# Shaping an antibody against a Burkholderiaceae RNA-binding protein

An arginine near the C terminus stands out on this target, an RNA-binding protein from Burkholderiaceae: both chains of the starting antibody Fv converge on it. The rest of the site spans strands, loops and a helical edge.

Target sequence: MAELLLINVEEHARDDEVGAFLTRYGFPLFDSIERVPAGIGDPIALLRFSTLSSVALYTLRARIDHMSWRGRSIRAHILPDRKV

Starting Fv: VH: EVQLVESGGGLVQPGGSLRLSCAASGFSLIGSFINWVRQAPGKGLEWVGEILVLPPSSTTHYAESVKGRFTISRDDSKNSLYLQMNSLKTEDTAVYYCARMEYGFLLRFTGYNNEDPWGQGTTVTVSS VL: DIVMTQTPLSLSVTPGQPASISCKSSQSLLDYNYEDILNWVLQKPGQSPQRLIYEASNRLSGVPDRFSGSGSGTDFTLKISRVEAEDVGVYYCMQQLDHGTFGQGTKLEIK

A model of the two together, with the target as the first chain:
């Protein structure tokens, strides 16, 4: 299970719209998404992908990091793999 | 100002249980990465576990030495975390801290105030 | 587990002089984002710990610029360019690439 943090995804974008955006850039559909709305900081989204290794996710991350989407500059970060 | 405050430490016998609290003020635990760290008397720091607090779920991980015995949980209505400690051993004797040690990625790009609050610590003593 | 080894374990420094602490990890701390997931933490006498440096070289807000972190992969260094009396305490390196692991600590004293 690979985990991707996104910063600054436009917070009114629906989860399916986020999925469609990512599939345009070669991502599979995420298995889950959890979102924290803007507060002190920019909005945060955590996405989980059961079908990707973290290595594969790193390649795809580069395609969307710093990208402007719906007027927001997105930052993307892969969470470290943790032993269960 | 942002603060974390631990409470619930005390004296307990081996095999007993204890629940520590970590109350946050000045910021929301939602979206925060919180660590539990302990320090045995006269010893160095030891990482115990972590929680990334997300609605509605949480991602938690534990040190091997406490896995299966300790559980981190949350109560959003109180802006608080708990460390449930079961099957306590004498080697669990320590001062326990909760700390926000946010991912560097989040520190750089989310507009967080770059404060890393640590609580004052709460003492757990496990002895016969 | 990733083992973190600090040297020296104790350091006595004349005020105004530099100090240097080495930290070595049993495996690379570079994550898939090519960031070294290495923190430096200070515990002053009688106080809770505080993080000084994240991702090997980035100072937290409020940390004086006389503190600098460097290194990558498995070898890391914390330098204090001019030690002050308030810098006394125990310095830990800590990895967070895979769970968390602290080094043994380096006690800094003023002589």
């Amino acid at each position: 299970m690979a985990e991707l943090l996104l910063i600054n995804v436009e917070e009114h974008a629906r989860d399916d719209e986020v999925g469609a955006f990512l599939t345009r850039y070669g991502f599979p559909l995420f298995d889950s998404i959890e979102r924290v709305p803007a507060g002190i900081g920019d909005p945060i989204a955590l996405l989980r992908f059961s079908t990707l290794s973290s290595v594969a996710l790193y390649t795809l991350r580069a395609r969307i990091d710093h990208m402007s989407w719906r007027g927001r500059s997105i930052r993307a970060h892969i969470l470290p793999d943790r032993k269960v | 100002e942002v603060q974390l405050v631990e409470s619930g430490g005390g004296l307990v016998q081996p095999g007993g249980s204890l629940r520590l609290s970590c109350a946050a003020s000045g910021f929301s635990l939602i979206g925060s990465f919180i660590n539990w760290v302990r320090q045995a008397p006269g010893k160095g720091l030891e990482w115990v576990g972590e929680i990334l607090v997300l609605p509605p779920s949480s991602t938690t991980h534990y040190a091997e030495s406490v896995k299966g015995r300790f559980t981190i949980s949350r109560d959003d209505s109180k802006n608080s975390l708990y460390l449930q400690m079961n099957s306590l051993k004498t080697e669990d004797t320590a001062v326990y801290y909760c700390a926000r040690m946010e991912y560097g990625f989040l520190l750089r790009f989310t507009g967080y105030n770059n404060e890393d609050p640590w609580g004052q610590g709460t003492t757990v003593t496990v002895s016969s | 587990d990733i083992v973190m080894t600090q040297t020296p374990l104790s350091l006595s420094v004349t005020p105004g002089q530099p100090a240097s602490i080495s930290c070595k990890s049993s495996q690379s701390l570079l994550d898939y984002n090519y960031e070294d997931i290495l923190n430096w933490v200070l515990q002053k006498p009688g106080q809770s710990p505080q993080r000084l440096i994240y991702e090997a070289s980035n100072r937290l807000s409020g940390v004086p610029d006389r503190f600098s972190g460097s290194g990558s992969g498995t070898d890391f260094t914390l330098k204090i360019s001019r030690v002050e009396a308030e810098d006394v305490g125990v310095y830990y390196c800590m990895q967070q690439l895979d769970h968390g692991t602290f080094g043994q600590g380096t006690k800094l004293e003023i002589k």

All structures and binding outcomes here are computed, and none has been tested experimentally. Antibody residues are marked HC (heavy chain) or LC (light chain), and unmarked residues belong to the target. Numbering is sequential along each chain. Each candidate is compared with its parent, the best design so far.

## 1. LC N33L

What happens when leucine replaces this CDR-L1 asparagine?

Result: Predicted binding is greatly reduced. LC Asn33 hydrogen-bonds to His77 and the Ile78 backbone, which leucine's side chain cannot do. That is a likely cause, although the candidate cannot be placed reliably on the target.

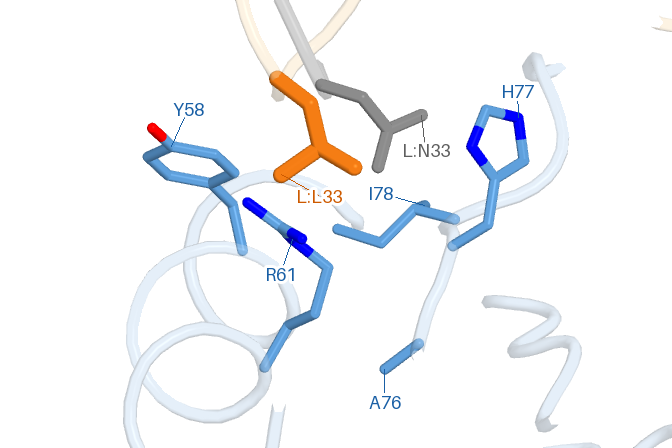
LC N33L is laid onto the parent's pose near His77 and Ile78, with the old side chain gray, the new one orange and target residues blue. In every panel, a dashed line is a polar contact in that particular model; the text goes by what most predictions agree on, which may be fewer bonds.

## 2. HC L106F

How does phenylalanine fare at this CDR-H3 position?

Result: The candidate is a poorer predicted binder. HC Leu106 rests against Leu5 and Ile44 on the target's strands. A rigid ring may fit them less well, but its placement is uncertain.

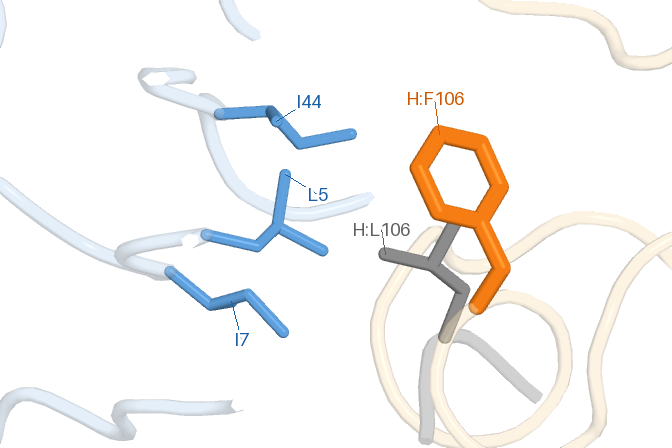
HC L106F is shown with Leu5, Ile7 and Ile44.

## 3. HC L106W

What about tryptophan at the same position?

Result: Predicted binding is sharply reduced. Again no dependable pose emerges, but the decline from leucine to phenylalanine to tryptophan suggests limited room beside Leu5 and Ile44.

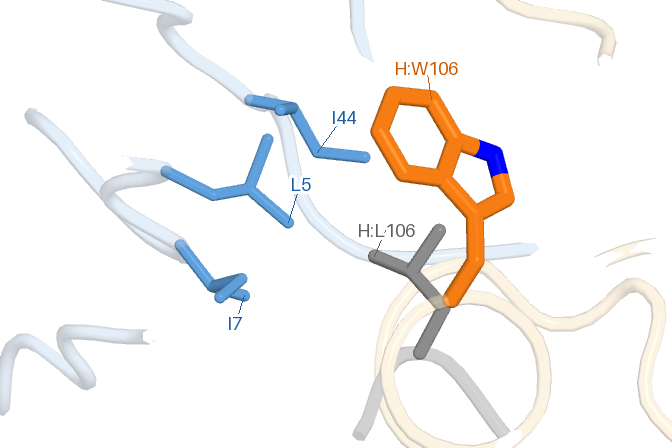
HC L106W is shown with Leu5, Ile7 and Ile44.

## 4. LC Y34P

What follows when this CDR-L1 tyrosine becomes proline?

Result: Predicted binding is reduced. LC Tyr34 lies against the helical residue Tyr58. Proline may sacrifice that contact or distort the loop, though the modeled complex is too uncertain to tell.

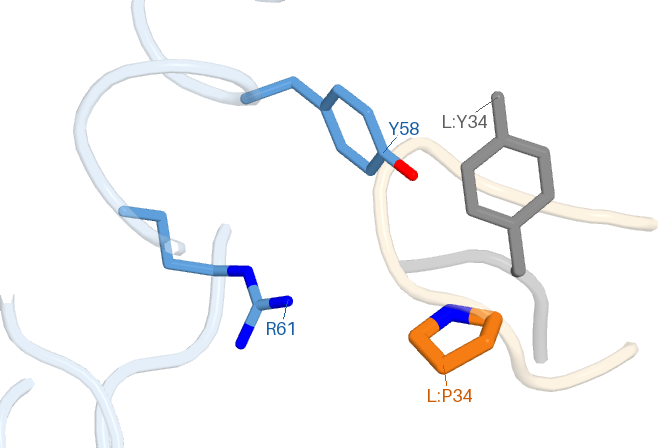
LC Y34P appears with Tyr58 and Arg61.

## 5. HC F109Y and LC Y34D

How does a hydroxyl added in CDR-H3 combine with an aspartate in CDR-L1?

Result: Predicted binding is improved, and this candidate becomes the parent. HC Tyr109 keeps phenylalanine's packing against Arg75 and adds a hydrogen bond to it. LC Asp34 likewise retains contact with Tyr58 while gaining a hydrogen bond. Elsewhere, LC Tyr32 reaches Tyr58 and HC Leu106 leaves Leu5. The new polar contacts plausibly help, but neither change can be credited alone.

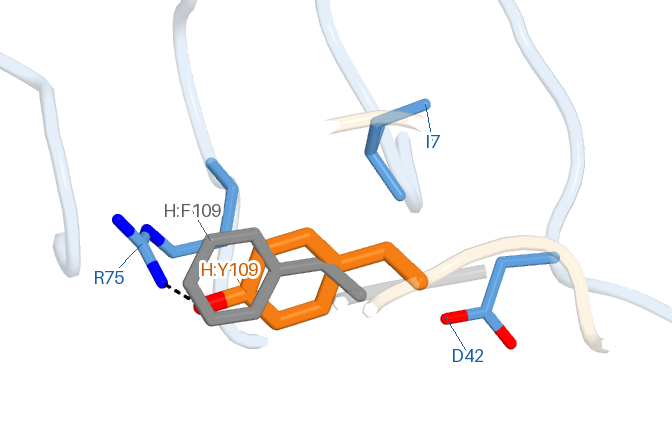
HC F109Y appears with Ile7, Asp42 and Arg75.

## 6. HC P56K

What does lysine do in place of this CDR-H2 proline?

Result: It gives a better predicted binder and is carried forward. Proline's packing against Glu34 gives way to a hydrogen bond from the HC Lys56 backbone. HC Leu54 gains contact with Glu34, HC Lys67 with Val84, and HC Leu106 with Leu5. Since proline lacks a backbone NH, the benefit may owe more to the backbone than to lysine's charge.

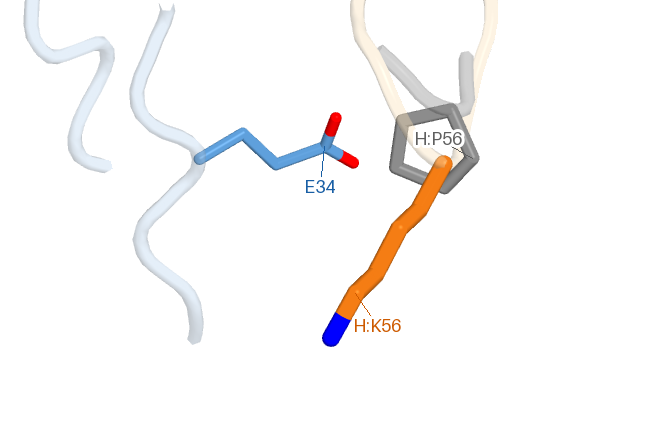
HC P56K is drawn beside Glu34.

## 7. HC P55H and LC D34S

What if the neighboring proline becomes histidine while LC Asp34 becomes serine?

Result: This is a much poorer predicted binder. HC Pro55 sits against Glu34 and Val36, and LC Asp34 hydrogen-bonds to Tyr58, whereas their replacements only graze these partners. Contacts with Arg48 and Lys83 are also lost. Either change, or both, could be responsible.

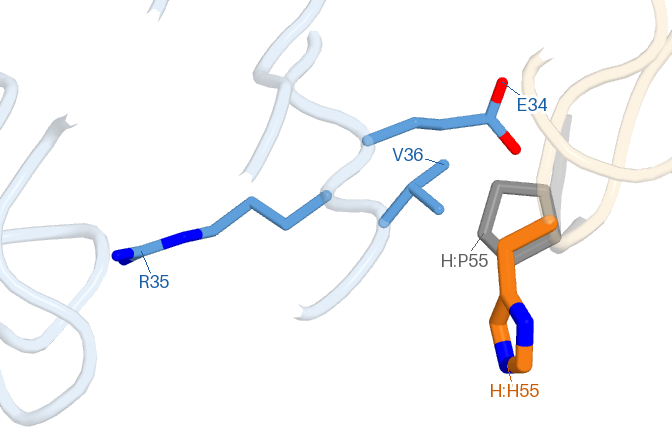
HC P55H is drawn with Glu34, Arg35 and Val36.

## 8. LC H99L

How does leucine compare with this CDR-L3 histidine?

Result: Predicted binding is essentially unchanged, so the parent stays. Histidine touches Lys83 and hydrogen-bonds to its backbone, while leucine merely brushes Arg82. LC Asp98 also loses its salt bridge to Lys83, suggesting that Lys83 contributes little.

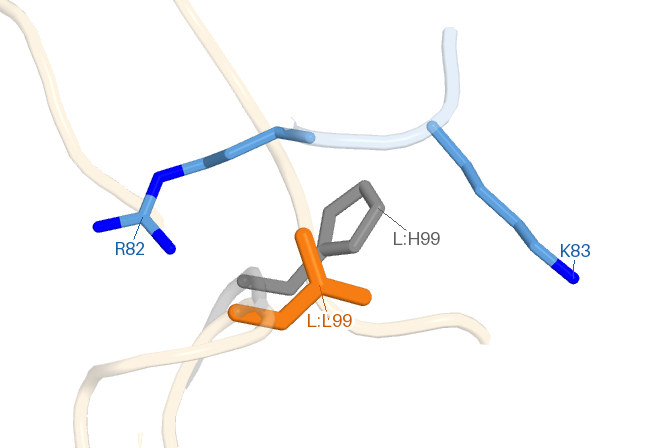
LC H99L is shown with Arg82 and Lys83.

## 9. LC Q96A

What comes of trimming this CDR-L3 glutamine to alanine?

Result: Predicted binding stays about level, and the change is not kept. The hydrogen bond to Arg82 comes from the antibody's backbone, so alanine makes it too.

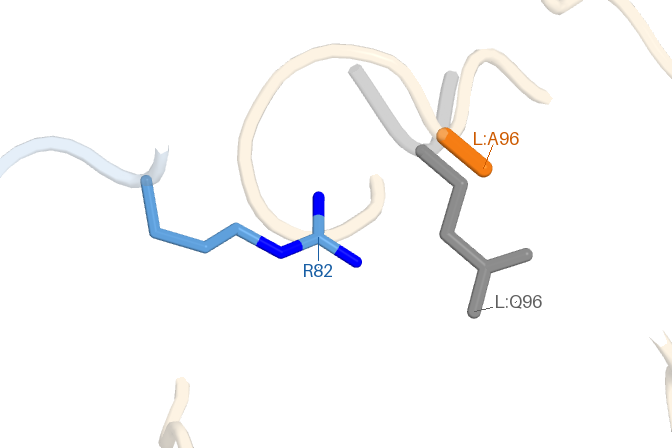
LC Q96A is shown beside Arg82.

## 10. LC N33D

LC Asn33 now also contacts Arg61, so what does a negative charge do here?

Result: Predicted binding is reduced. Aspartate forms a salt bridge with Arg61 and still bonds to His77, but loses asparagine's packing and its hydrogen bond to the Ile78 backbone. The amide can donate a hydrogen bond, which probably matters more here than pairing charges.

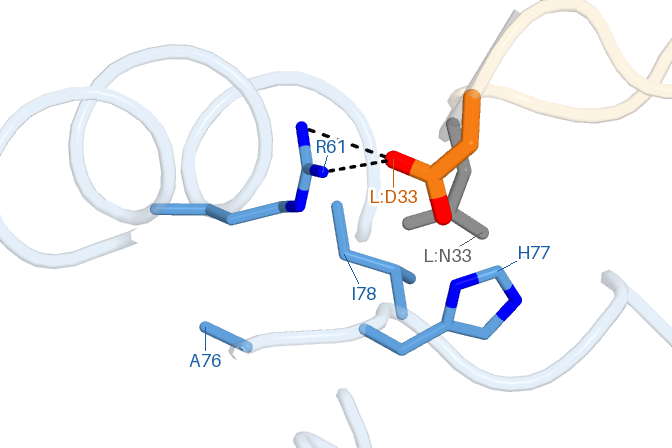
LC N33D appears with Arg61, His77 and Ile78.

## 11. LC D98N

What is the effect of neutralizing this CDR-L3 aspartate?

Result: Predicted binding is about the same, and the parent stands. Aspartate's salt bridge and hydrogen bond with Lys83 give way to faint contact with Asp81 and Lys83. Once more, Lys83 looks dispensable.

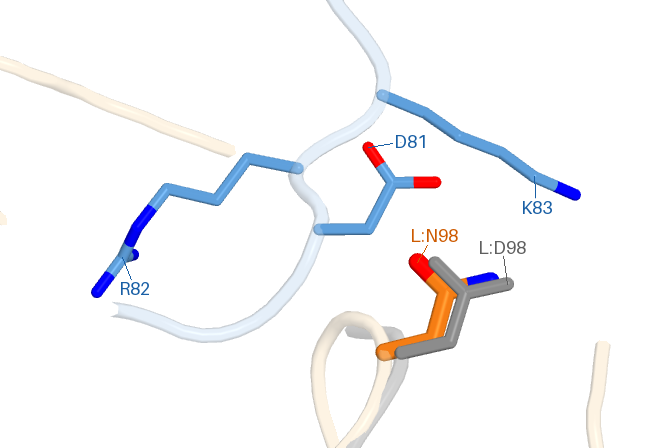
LC D98N appears with Asp81, Arg82 and Lys83.

## 12. HC F105E

What happens when glutamate replaces this CDR-H3 ring?

Result: Predicted binding is roughly unchanged, and phenylalanine stays. The ring covers Leu5, Ile7, Arg75, Ala76 and His77. Glutamate keeps the His77 contact and forms a salt bridge with Arg75, which may offset the lost nonpolar packing.

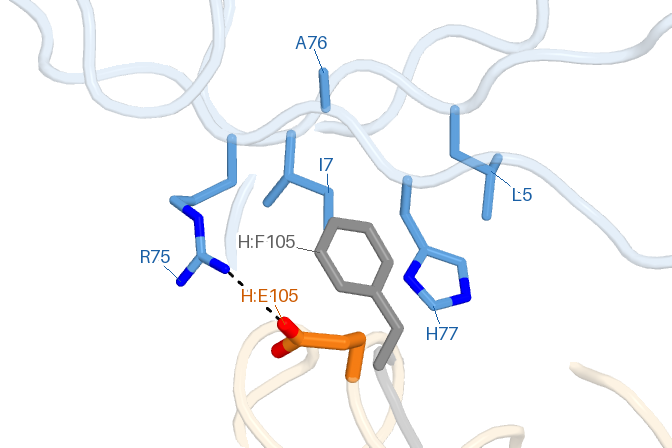
HC F105E is drawn with Leu5, Ile7, Arg75 and His77.

## 13. LC G100Y

How does tyrosine fare in place of this CDR-L3 glycine?

Result: Predicted binding is improved, making this the new parent. Neither residue touches the target consistently, so direct contacts do not explain the gain. The effect may be indirect: HC Phe33 now meets Leu79 and HC His61 hydrogen-bonds to Arg82, although bonds from HC Ser57 to Arg48 and LC Gln96 to Arg82 disappear.

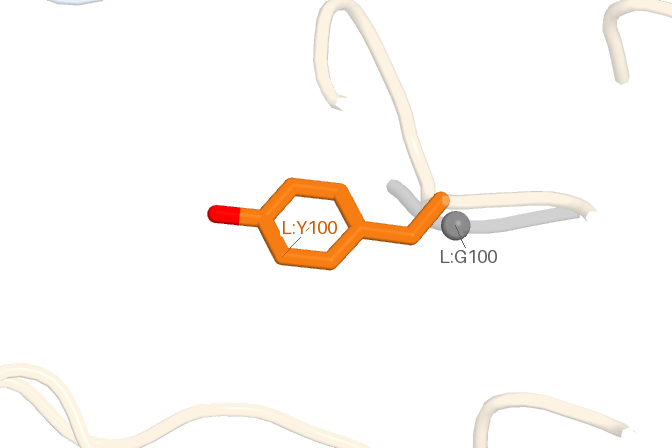
LC G100Y has no target residue near enough to be drawn.

## 14. HC F33W

What does a larger ring do at this CDR-H1 position?

Result: Predicted binding holds about steady, and the parent is retained. Either ring lies against Leu79, so the extra bulk finds no new partner. HC His61 loses its hydrogen bond to Arg82 at no evident cost.

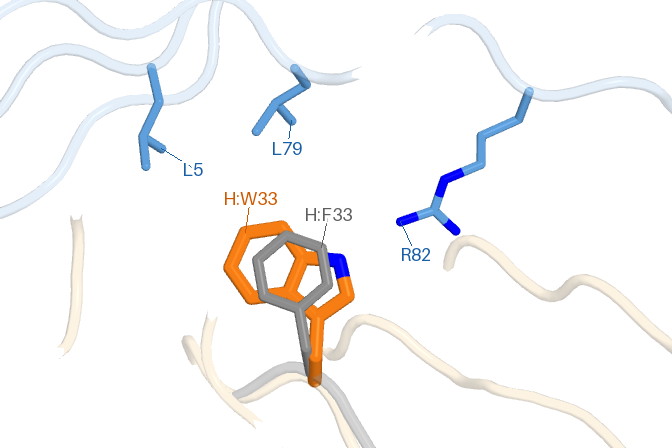
HC F33W is shown with Leu5, Leu79 and Arg82.

## 15. HC P55L

What happens when this proline alone changes to leucine?

Result: The candidate is a poorer predicted binder. Proline nestles against Val36, whereas leucine only skims the stretch from Glu34 to Pro37, and contacts with Leu79, Lys83 and Val84 are lost elsewhere. Histidine also sits loosely here, so proline's compact ring may be what holds the loop against the strand.

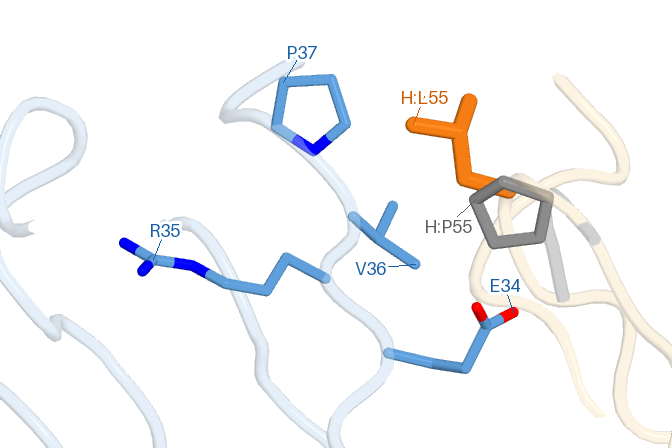
HC P55L appears with Glu34, Arg35, Val36 and Pro37.

## 16. LC Y32G

What follows from removing this CDR-L1 side chain?

Result: Predicted binding is reduced. Tyrosine spans Ser54, Val55, Tyr58 and Ile78, while glycine hardly reaches the helix, and LC Asp34 stops packing against Tyr58. New heavy-chain contacts apparently do not make up for the ring's broad surface.

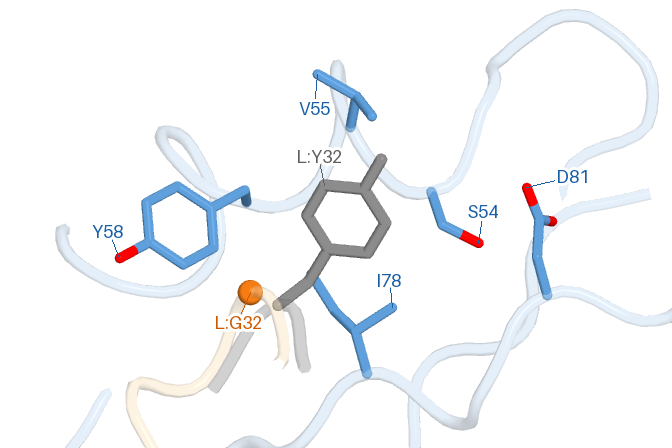
LC Y32G is drawn with Ser54, Val55, Tyr58 and Ile78.

## 17. LC N33D

How does this aspartate fare in a parent carrying LC Tyr100?

Result: Predicted binding is again reduced. The Arg61 salt bridge forms, but the hydrogen bonds to His77 and Ile78 vanish and LC Tyr32 leaves Ser54 and Val55. The carboxylate also lies near Asp65, which may repel it.

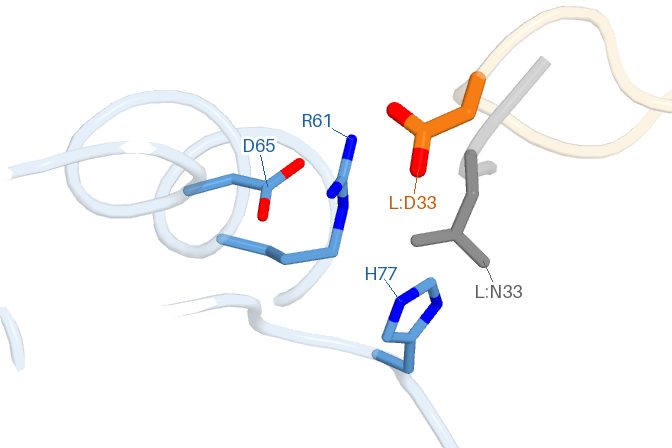
LC N33D is shown with Arg61, Asp65 and His77, the parent laid onto the candidate's pose.

## 18. LC H99L

What does this leucine do with LC Tyr100 next door?

Result: Predicted binding is improved, and the change is kept. Histidine's contacts with Lys83 go, as do heavy-chain hydrogen bonds to Arg82 and Val84, but leucine now settles against Arg82. The same change is neutral in candidate 8, so the neighboring tyrosine may help position it.

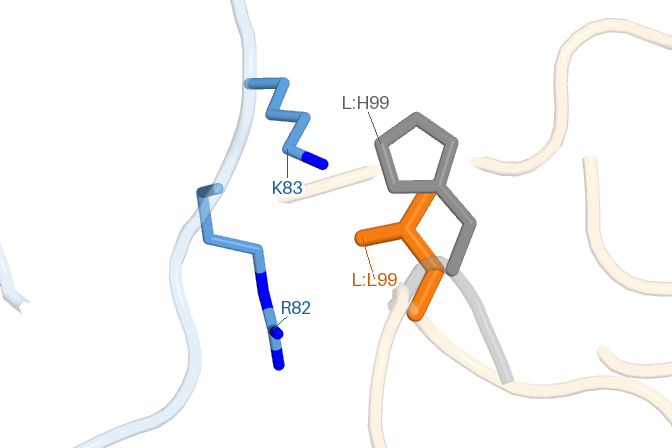
LC H99L is drawn with Arg82 and Lys83.

## The best design and what this target wants

Candidate 18 is the best overall, a far better predicted binder than the start, with a confidently modeled interface. It carries HC P56K, HC F109Y, LC Y34D, LC H99L and LC G100Y.

Final Fv: VH: EVQLVESGGGLVQPGGSLRLSCAASGFSLIGSFINWVRQAPGKGLEWVGEILVLPKSSTTHYAESVKGRFTISRDDSKNSLYLQMNSLKTEDTAVYYCARMEYGFLLRYTGYNNEDPWGQGTTVTVSS VL: DIVMTQTPLSLSVTPGQPASISCKSSQSLLDYNDEDILNWVLQKPGQSPQRLIYEASNRLSGVPDRFSGSGSGTDFTLKISRVEAEDVGVYYCMQQLDLYTFGQGTKLEIK

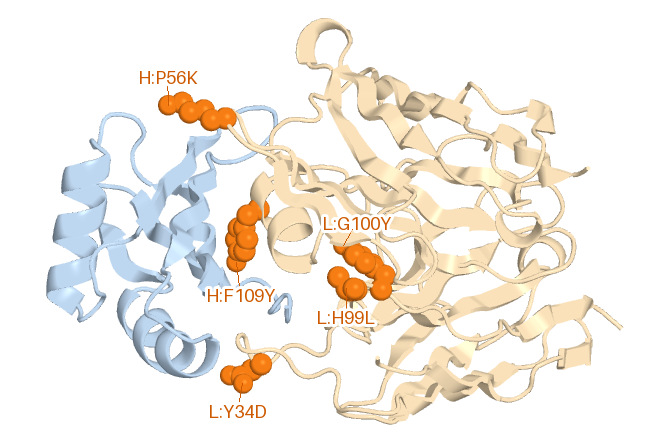
The whole final complex shows the target in pale blue and the antibody in pale orange, with side chains that differ from the start as orange spheres.

Where the helix meets His77 and Ile78, the predictions favor a broad ring at LC Tyr32 and a neutral, hydrogen-bonding amide at LC Asn33. Along the strands they favor compact HC Pro55, a backbone free to hydrogen-bond at HC Lys56, and a modest aliphatic side chain at HC Leu106. HC Tyr109 and LC Asp34, polar partners for Arg75 and Tyr58, are supported only as a pair.

Arg82 takes a salt bridge from HC Glu50, which is never varied, and packing from LC Leu99, which is favored once LC Tyr100 is present. Contacts with Lys83 appear optional, and HC position 105 accepts either phenylalanine or glutamate.

The predictions argue against aromatic bulk at HC position 106, leucine at HC position 55, glycine at LC position 32 and proline at LC position 34. At LC position 33 they disfavor both leucine and aspartate, even though aspartate adds a salt bridge.